# Fitting a nanobody to a Deinococcus DUF2171 protein

The surface covered by this nanobody was made up of a few strands, two loops and part of the helix near the target's amino terminus, with charged and hydrophobic side chains close together. The target was a DUF2171 domain-containing protein from Deinococcus, possibly just one domain of it.

Target sequence: MESLRAQITEHLQVKDINGEHVGTVDHLDGDQIKLTKSGSPDGQHHYVSLSDVRSADEVAVYLSKTREEVMA

Starting nanobody: QVKLEESGGGLVQAGGSLRLSCAASERDLRVNPMAWFRQAPGAEREFVAVISPFGGRTYYADSVKGRFTISRDNAKVTVYLQMNNLKREDTAVYFCAVTLLAFKTVSPEDVEYWGQGTQVTVSS

Folding the sequences together gives this model.
């Protein structure tokens, strides 16, 4: 988990368990990934818990849940 | 428990080809990068290739670029390694791996699950 935290940086995409786009990383805030407002339909920051992150690479953070489950 | 089942190894003449397969037992691993490593006798296990979830990015060790191709089938959570123009130095046990992180190559420390390995022997 600590290595994963170090790799979650600004501008990474966040993709759900099916590869669907969830948002773009603004920054890591504790155990939450804060997403940018620009991709948000309600004009607010959304958050994704680190506990929902399965993996990461240079392109994206990949989640263990669907976009709907994470945004609910 | 997660199981990685490798297949496709064997004996092949130099210049020949083999295709390795590795199937993961858990569907949720479709969102993990998958990689191949290899270990020759008396050597440390070395990175060969990695592929991102959904197949968007690949990265290869310099020693195999242009000869090996990694691919995956996310629906079956299966990774493949097509090995062409094989050389004697490619002789090794090949290990399938599922990783947490894949930033360029993969460090063995980032591997969460290892396969048992499949022998590839290239004769001259």
């Amino acid at each position: 988990m600590e290595s994963l935290r170090a790799q979650i940086t600004e501008h990474l995409q966040v993709k759900d368990i099916n590869g669907e786009h969830v948002g773009t990383v603004d920054h890591l805030d504790g155990d939450q990934i804060k997403l940018t407002k620009s991709g948000s339909p309600d004009g607010q920051h959304h958050y994704v818990s680190l506990s929902d992150v399965r993996s990461a690479d240079e392109v994206a953070v990949y989640l263990s849940k669907t976009r709907e489950e994470v945004m609910a | 428990q997660v199981k990685l089942e490798e297949s496709g190894g064997g004996l092949v003449q130099a210049g020949g080809s083999l295709r390795l397969s590795c199937a993961a037992s858990e569907r949720d691993l479709r969102v993990n990068p998958m990689a191949w490593f290899r270990q020759a006798p008396g050597a440390e296990r070395e990175f060969v290739a990695v592929i991102s979830p959904f197949g968007g990015r690949t990265y290869y060790a310099d020693s195999v670029k242009g000869r090996f191709t990694i691919s995956r089938d996310n629906a079956k959570v299966t990774v493949y390694l097509q090995m062409n123009n094989l050389k004697r130095e490619d002789t090794a046990v090949y290990f399938c791996a599922v990783t947490l992180l894949a930033f360029k190559t993969v460090s063995p420390e980032d591997v969460e699950y290892w396969g048992q390995g499949t022998q590839v022997t290239v004769s001259s």

Nothing was measured in a lab: every structure and effect came from a computational prediction. Residues are numbered sequentially along each chain, not by an antibody scheme. All edits were to the binder, and each design was compared with the parent, meaning the best design up to that point.

## CDR2, CDR3 and the target's charged residues

The first design combined Gly55 to Glu in CDR2 with Phe103 to Ser and Thr105 to Ser in CDR3, and the predicted effect was positive. Glu55 formed a salt bridge with target Lys15, where glycine had made no steady contact. Phe103 had lain against target Gln7, Ala56, Asp57 and Glu58, of which serine kept only Glu58, while position 105 stayed off the interface. Target Glu58 also traded a salt bridge with binder Arg57 for a hydrogen bond with binder Tyr59. The new charge pair may have helped, but no edit was isolated. All three were carried forward.

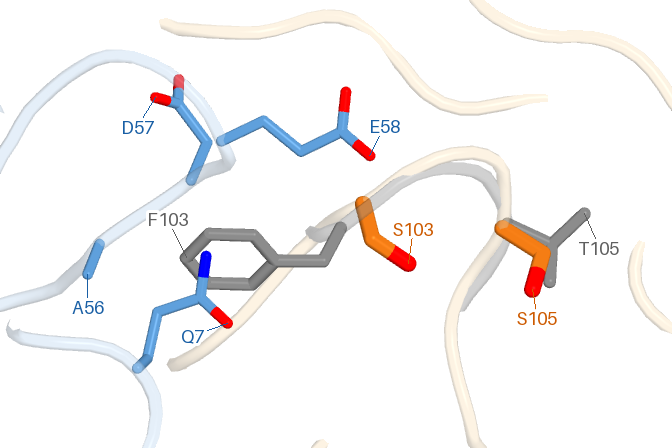
Phe103 to Ser and Thr105 to Ser with target Gln7, Ala56, Asp57 and Glu58, showing old side chains in gray, new ones in orange and target residues in blue. In every panel, a dashed line is a polar contact in that particular model; only those that persist from model to model count as bonds in the text.

## CDR1 and CDR2 around target Tyr62

Pro53 to Glu with Tyr59 to Phe, both in CDR2, had a strongly negative predicted effect. The nanobody could no longer be placed reliably. In the parent, Pro53 rested on target Tyr62 and Tyr59 hydrogen-bonded to target Glu58, so putting a charge against the aromatic ring or removing the hydroxyl could have been responsible.

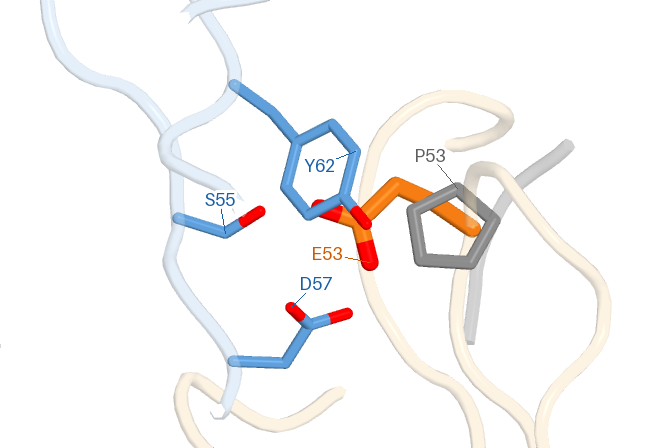
Pro53 to Glu, overlaid on the parent's pose, with target Ser55, Asp57 and Tyr62.

For Val31 to His in CDR1 with Phe54 to Asp in CDR2, the prediction was also strongly negative. Val31 had touched target Ile17 and Arg54, and Phe54 had covered target Asn18, Gly19 and Tyr62. No dependable pose emerged, so the loss of hydrophobic packing was only a plausible explanation.

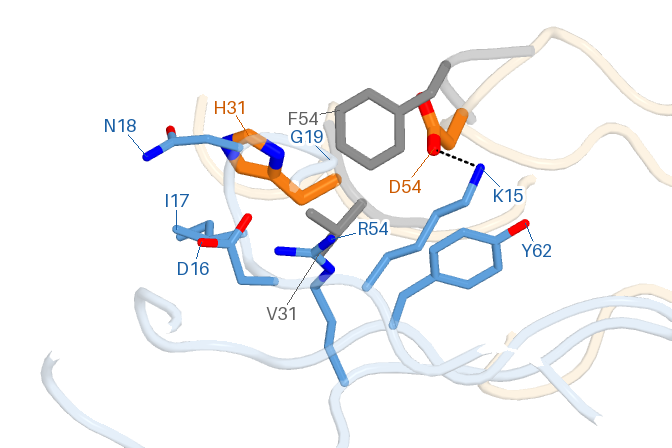
Val31 to His and Phe54 to Asp with target Lys15 through Gly19, Arg54 and Tyr62.

Changing Pro53 to Phe and Arg57 to Phe in CDR2 gave a large negative predicted effect. The rings kept the old contacts with target Tyr62 and Val59, respectively, and CDR1 even gained some packing. The contacts did not explain the result.

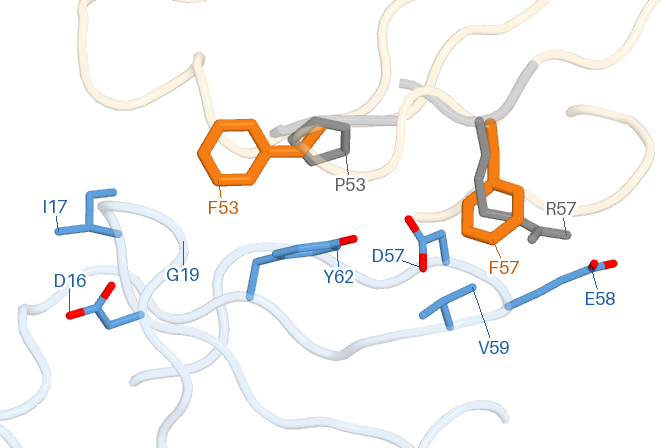
Pro53 to Phe and Arg57 to Phe with target residues including Asp57, Glu58, Val59 and Tyr62.

Pro53 to His, paired with Tyr113 to Asn in CDR3, was predicted to be strongly negative. His53 lost target Tyr62, and Asn113 lost a glancing contact with target Arg54. Despite new contacts elsewhere, the hydrogen bonds from binder Arg30 and Tyr59 to target Ile17 and Glu58 disappeared. Proline's compact, rigid ring may have helped shape CDR2 for this surface.

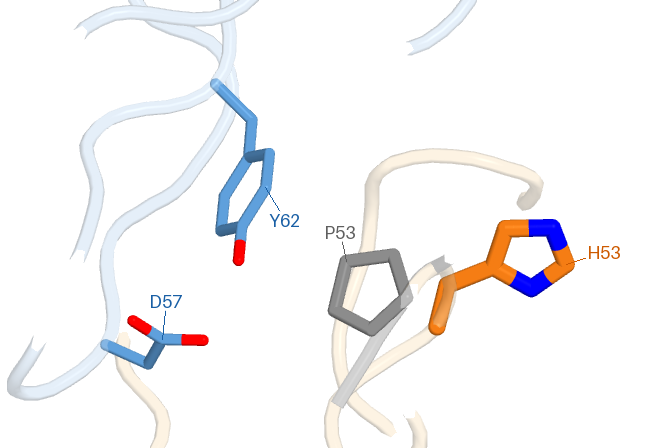
Pro53 to His with target Asp57 and Tyr62.

## The target loops around Ile17 and Glu58

The predicted effect of Glu55 to Ile in CDR2 with Ser103 to Arg in CDR3 was neutral, so the parent stayed. Ile55 gave up the salt bridge to target Lys15 and only grazed target Val59, while Arg103 lay against target Glu58 as serine had. A new hydrogen bond from binder Ser52 to target Asp57 may have offset the loss.

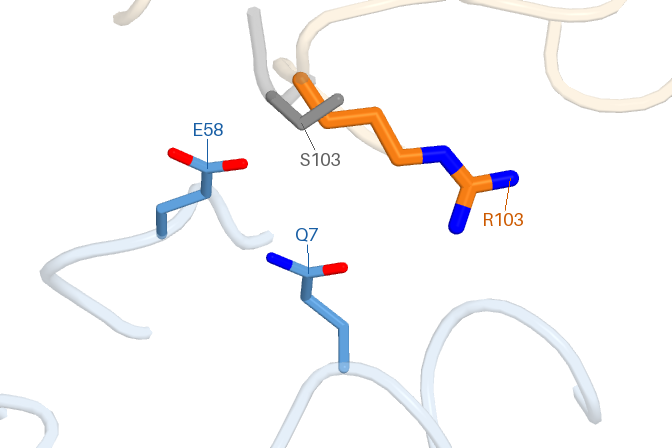
Ser103 to Arg with target Gln7 and Glu58.

Arg30 to Ile in CDR1, again with Ser103 to Arg, left the prediction essentially unchanged. Arg30 had hydrogen-bonded to target Asn18 and the backbone of target Ile17, whereas isoleucine merely brushed the latter residue. Arg103 kept target Glu58, the bridge to target Lys15 was lost, and binder Ser52 again bonded to target Asp57. These polar contacts appeared to be exchangeable.

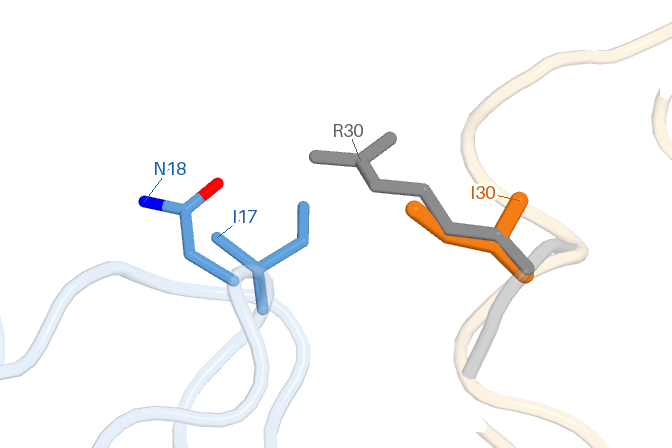
Arg30 to Ile with target Ile17 and Asn18.

Val31 to Tyr with Phe54 to Asp had a strongly negative predicted effect. Tyr31 still touched target Ile17 and Arg54 but lost the backbone hydrogen bond to target Ser55, and binder Arg30 let go of the Ile17 loop. Asp54 gained a salt bridge to target Lys15 while uncovering target Asn18 and Gly19. The added charge pair apparently could not make up for these losses.

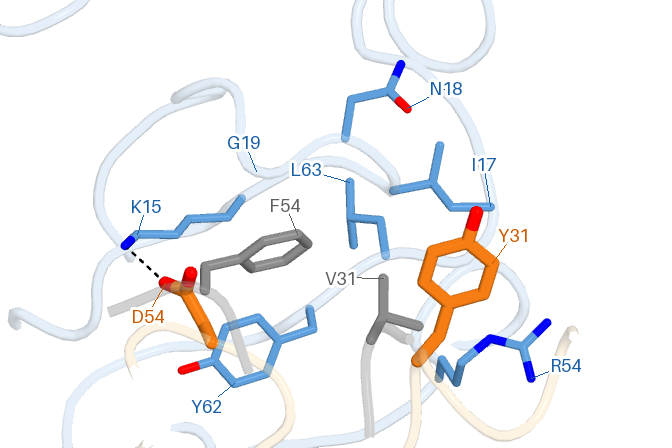
Val31 to Tyr and Phe54 to Asp with target residues including Lys15, Ile17, Asn18, Arg54 and Tyr62.

With Val31 to Asp in CDR1 and Leu100 to Ile in CDR3, the predicted effect was neutral. Asp31 kept only target Arg54, and binder Arg30 again lost its contacts, while binder Ser52 gained target Asp57. Ile100 lost a contact with target Met1 but preserved the backbone hydrogen bond to target Ala56. Since CDR1 could loosen this much, Phe54 to Asp became the likelier problem in the earlier pairs, although bulk at position 31 was not ruled out.

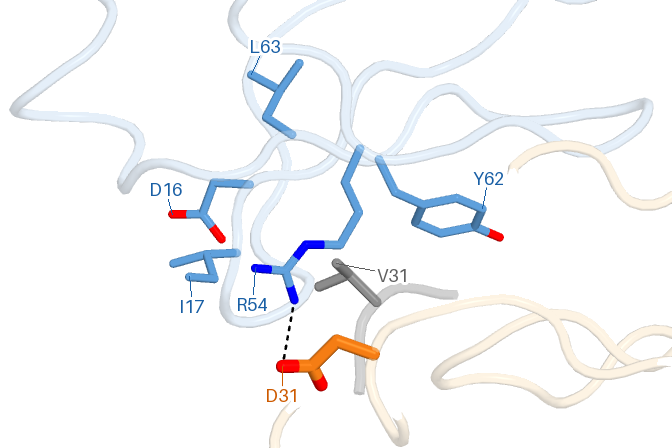
Val31 to Asp with target Asp16, Ile17, Arg54, Tyr62 and Leu63.

A large negative predicted effect followed Phe54 to Leu with Ser103 to Asp. The complex had no trustworthy pose. Leucine may have covered the patch at target Gly19 and Tyr62 less well than a flat ring, or Asp103 may have been repelled by target Glu58, which serine had touched.

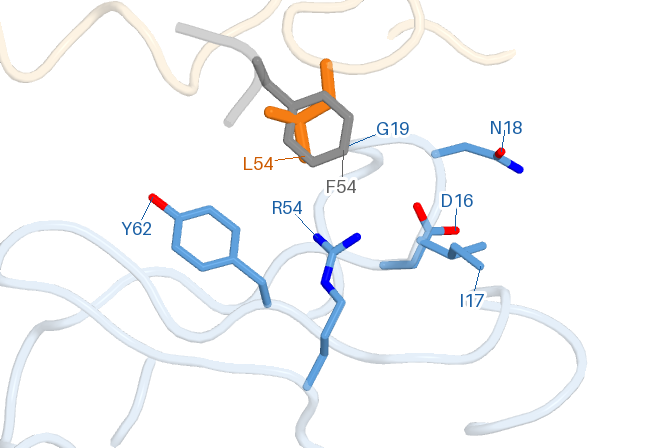
Phe54 to Leu with target Asp16 through Gly19, Arg54 and Tyr62.

Ser52 to His and Glu55 to Trp, both in CDR2, were together predicted to be strongly negative. His52 hydrogen-bonded to target Asp57, which serine had scarcely reached, but Trp55 lost target Lys15 and found no steady partner. The backbone bond between binder Ala102 and target Ala56 also went, suggesting that the added bulk disturbed how CDR3 sat.

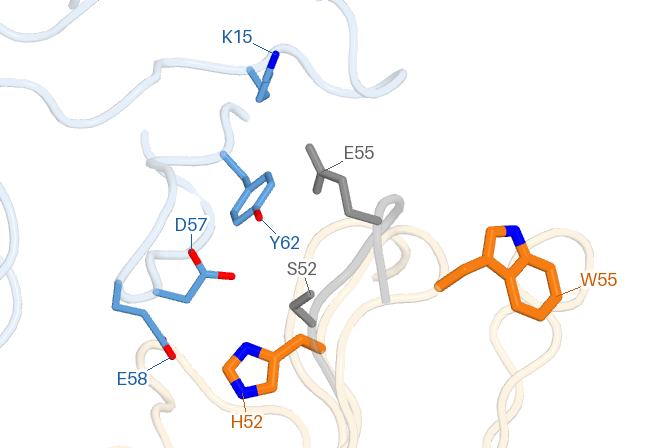
Ser52 to His and Glu55 to Trp with target Lys15, Asp57, Glu58 and Tyr62.

## CDR1 and the strand at target Arg54

Leu29 to Asp with Val31 to Ala, both in CDR1, had a positive predicted effect. Leucine had only skimmed target Arg54, whereas aspartate formed a salt bridge with it. Ala31 shed valine's side-chain packing but kept the backbone bond to target Ser55, and binder Asp28 settled against target Ile17. The charge pair, the smaller side chain or both may have improved the fit. This design became the parent.

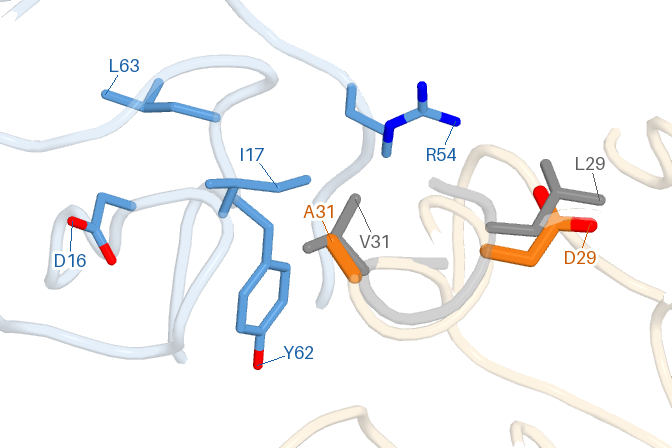
Leu29 to Asp and Val31 to Ala with target residues including Ile17, Arg54 and Tyr62.

The prediction for Ala31 to Ser with Leu100 to Asp was strongly negative, and the binder's placement became uncertain. These positions had made backbone bonds to target Ser55 and Ala56. Position 31 had already tolerated a polar residue, so the likelier cause was a charge at position 100, where shedding water beside the paired backbones could be costly.

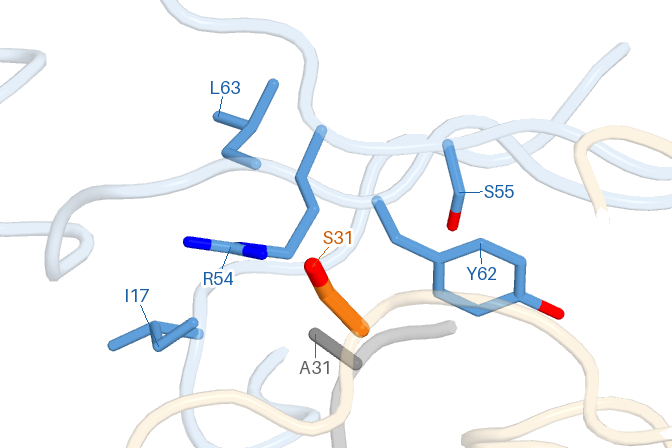
Ala31 to Ser, overlaid on the parent's pose, with target residues including Ile17, Arg54 and Ser55.

Asp29 to Ser in CDR1 with Tyr59 to Leu in CDR2 came out neutral in the prediction and was not kept. Ser29 lost the salt bridge to target Arg54, Leu59 lost a faint contact with target Glu58, and the backbone of binder Ala102 gained a hydrogen bond to target Gln7. This argued against crediting the Asp29 bridge alone for the earlier gain.

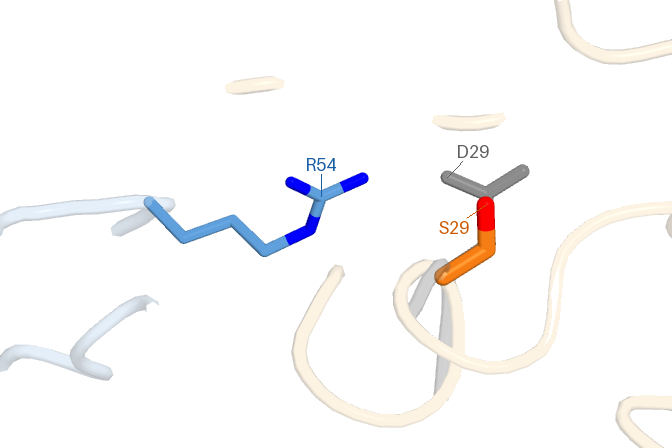
Asp29 to Ser with target Arg54.

One edit in each CDR, Arg30 to Gln, Pro53 to Met and Lys104 to Arg, produced a large negative predicted effect. Gln30 lost target Ile17 and Asn18, Met53 lost target Tyr62, and binder Ala31 lost its bond to target Ser55. Arg104 turned a marginal contact with target Glu58 into a salt bridge and a backbone hydrogen bond, without rescuing the design. Arg30 had been replaceable before, which again pointed toward the proline.

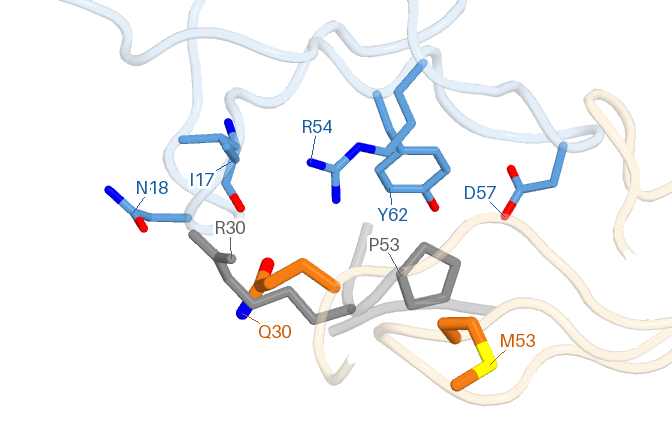
Arg30 to Gln and Pro53 to Met with target Ile17, Asn18, Arg54, Asp57 and Tyr62.

## CDR3 beside the target helix

For Ala102 to Trp with Glu112 to Leu, both in CDR3, the predicted effect was positive. Trp102 kept the backbone pairing with target Ala56, added a backbone hydrogen bond to target Gln7 and lay against target Asp57, although binder Leu101 lost its contact with that glutamine. Position 112 made no steady contact before or after. Tryptophan's broad surface was thus the more plausible contributor, though it was not tested alone. Both edits were carried forward.

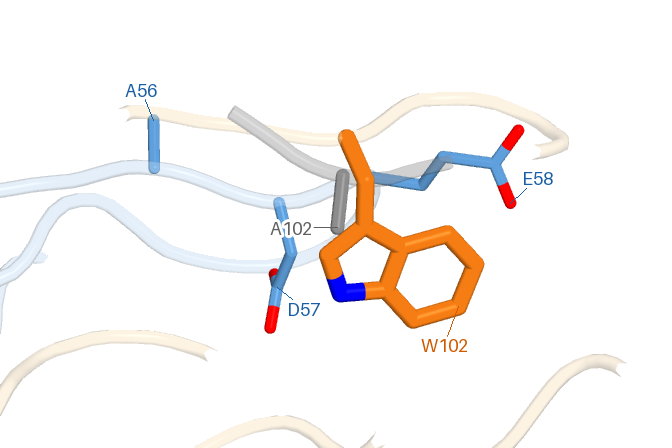
Ala102 to Trp with target Ala56, Asp57 and Glu58.

Phe54 to Tyr in CDR2 with Leu101 to Ile in CDR3 had a strongly negative predicted effect. Tyr54 kept phenylalanine's contacts and added a hydrogen bond to the backbone of target Ile17. Ile101 still touched target Ser3 and Leu4 but exchanged target Ala56 for Gln7. Other contacts came and went without clearly explaining so large a drop from two conservative edits.

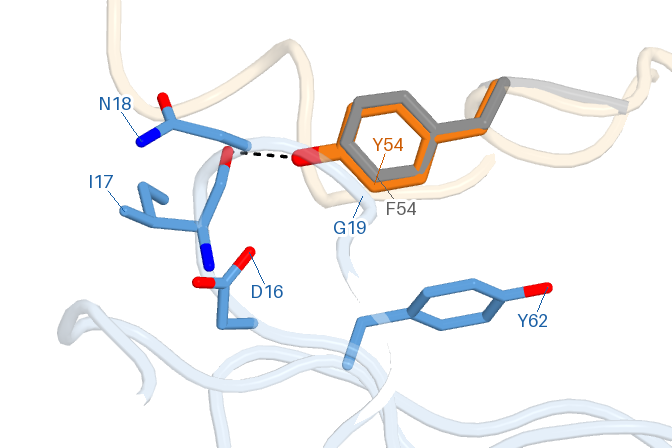
Phe54 to Tyr with target Asp16 through Gly19 and Tyr62.

## The whole interface

The best design overall was the one that introduced Trp102 and Leu112, on top of Asp29, Ala31, Glu55, Ser103 and Ser105. Relative to the start, its predicted effect was strongly positive, and its interface was modelled with confidence.

Final nanobody: QVKLEESGGGLVQAGGSLRLSCAASERDDRANPMAWFRQAPGAEREFVAVISPFEGRTYYADSVKGRFTISRDNAKVTVYLQMNNLKREDTAVYFCAVTLLWSKSVSPEDVLYWGQGTQVTVSS

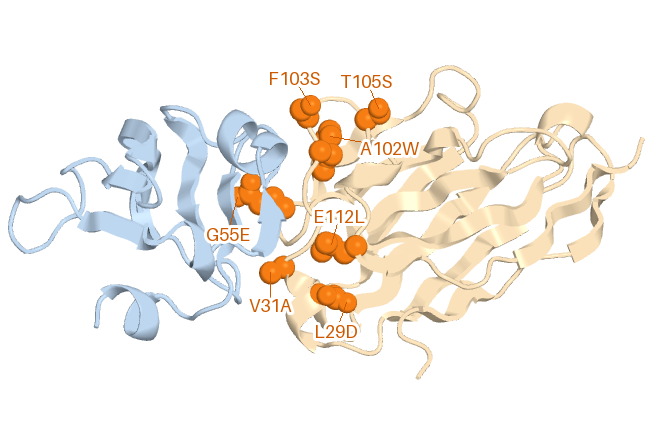
The final complex, with the target in pale blue, the binder in pale orange and side chains that differ from the start as orange spheres.

The predictions favored a binder with Pro53 against target Tyr62 and Phe54 across target Asn18, Gly19 and Tyr62. Every design that replaced either fared much worse, although each carried other edits too. In CDR3, they favored backbone bonds from positions 100 and 102 to target Ala56, with an aliphatic residue at 100, leucine at 101 against the helix and tryptophan at 102.

Around that core, the favored combination had a small residue at binder position 31 and acids at 29 and 55, facing target Arg54 and Lys15, though either salt bridge could be lost in a neutral design. The predictions argued against acids at binder positions 53, 54, 100 and possibly 103, and against enlarging 52 and 55 together. Extra salt bridges or hydrogen bonds never rescued a design that had given up Pro53 or Phe54.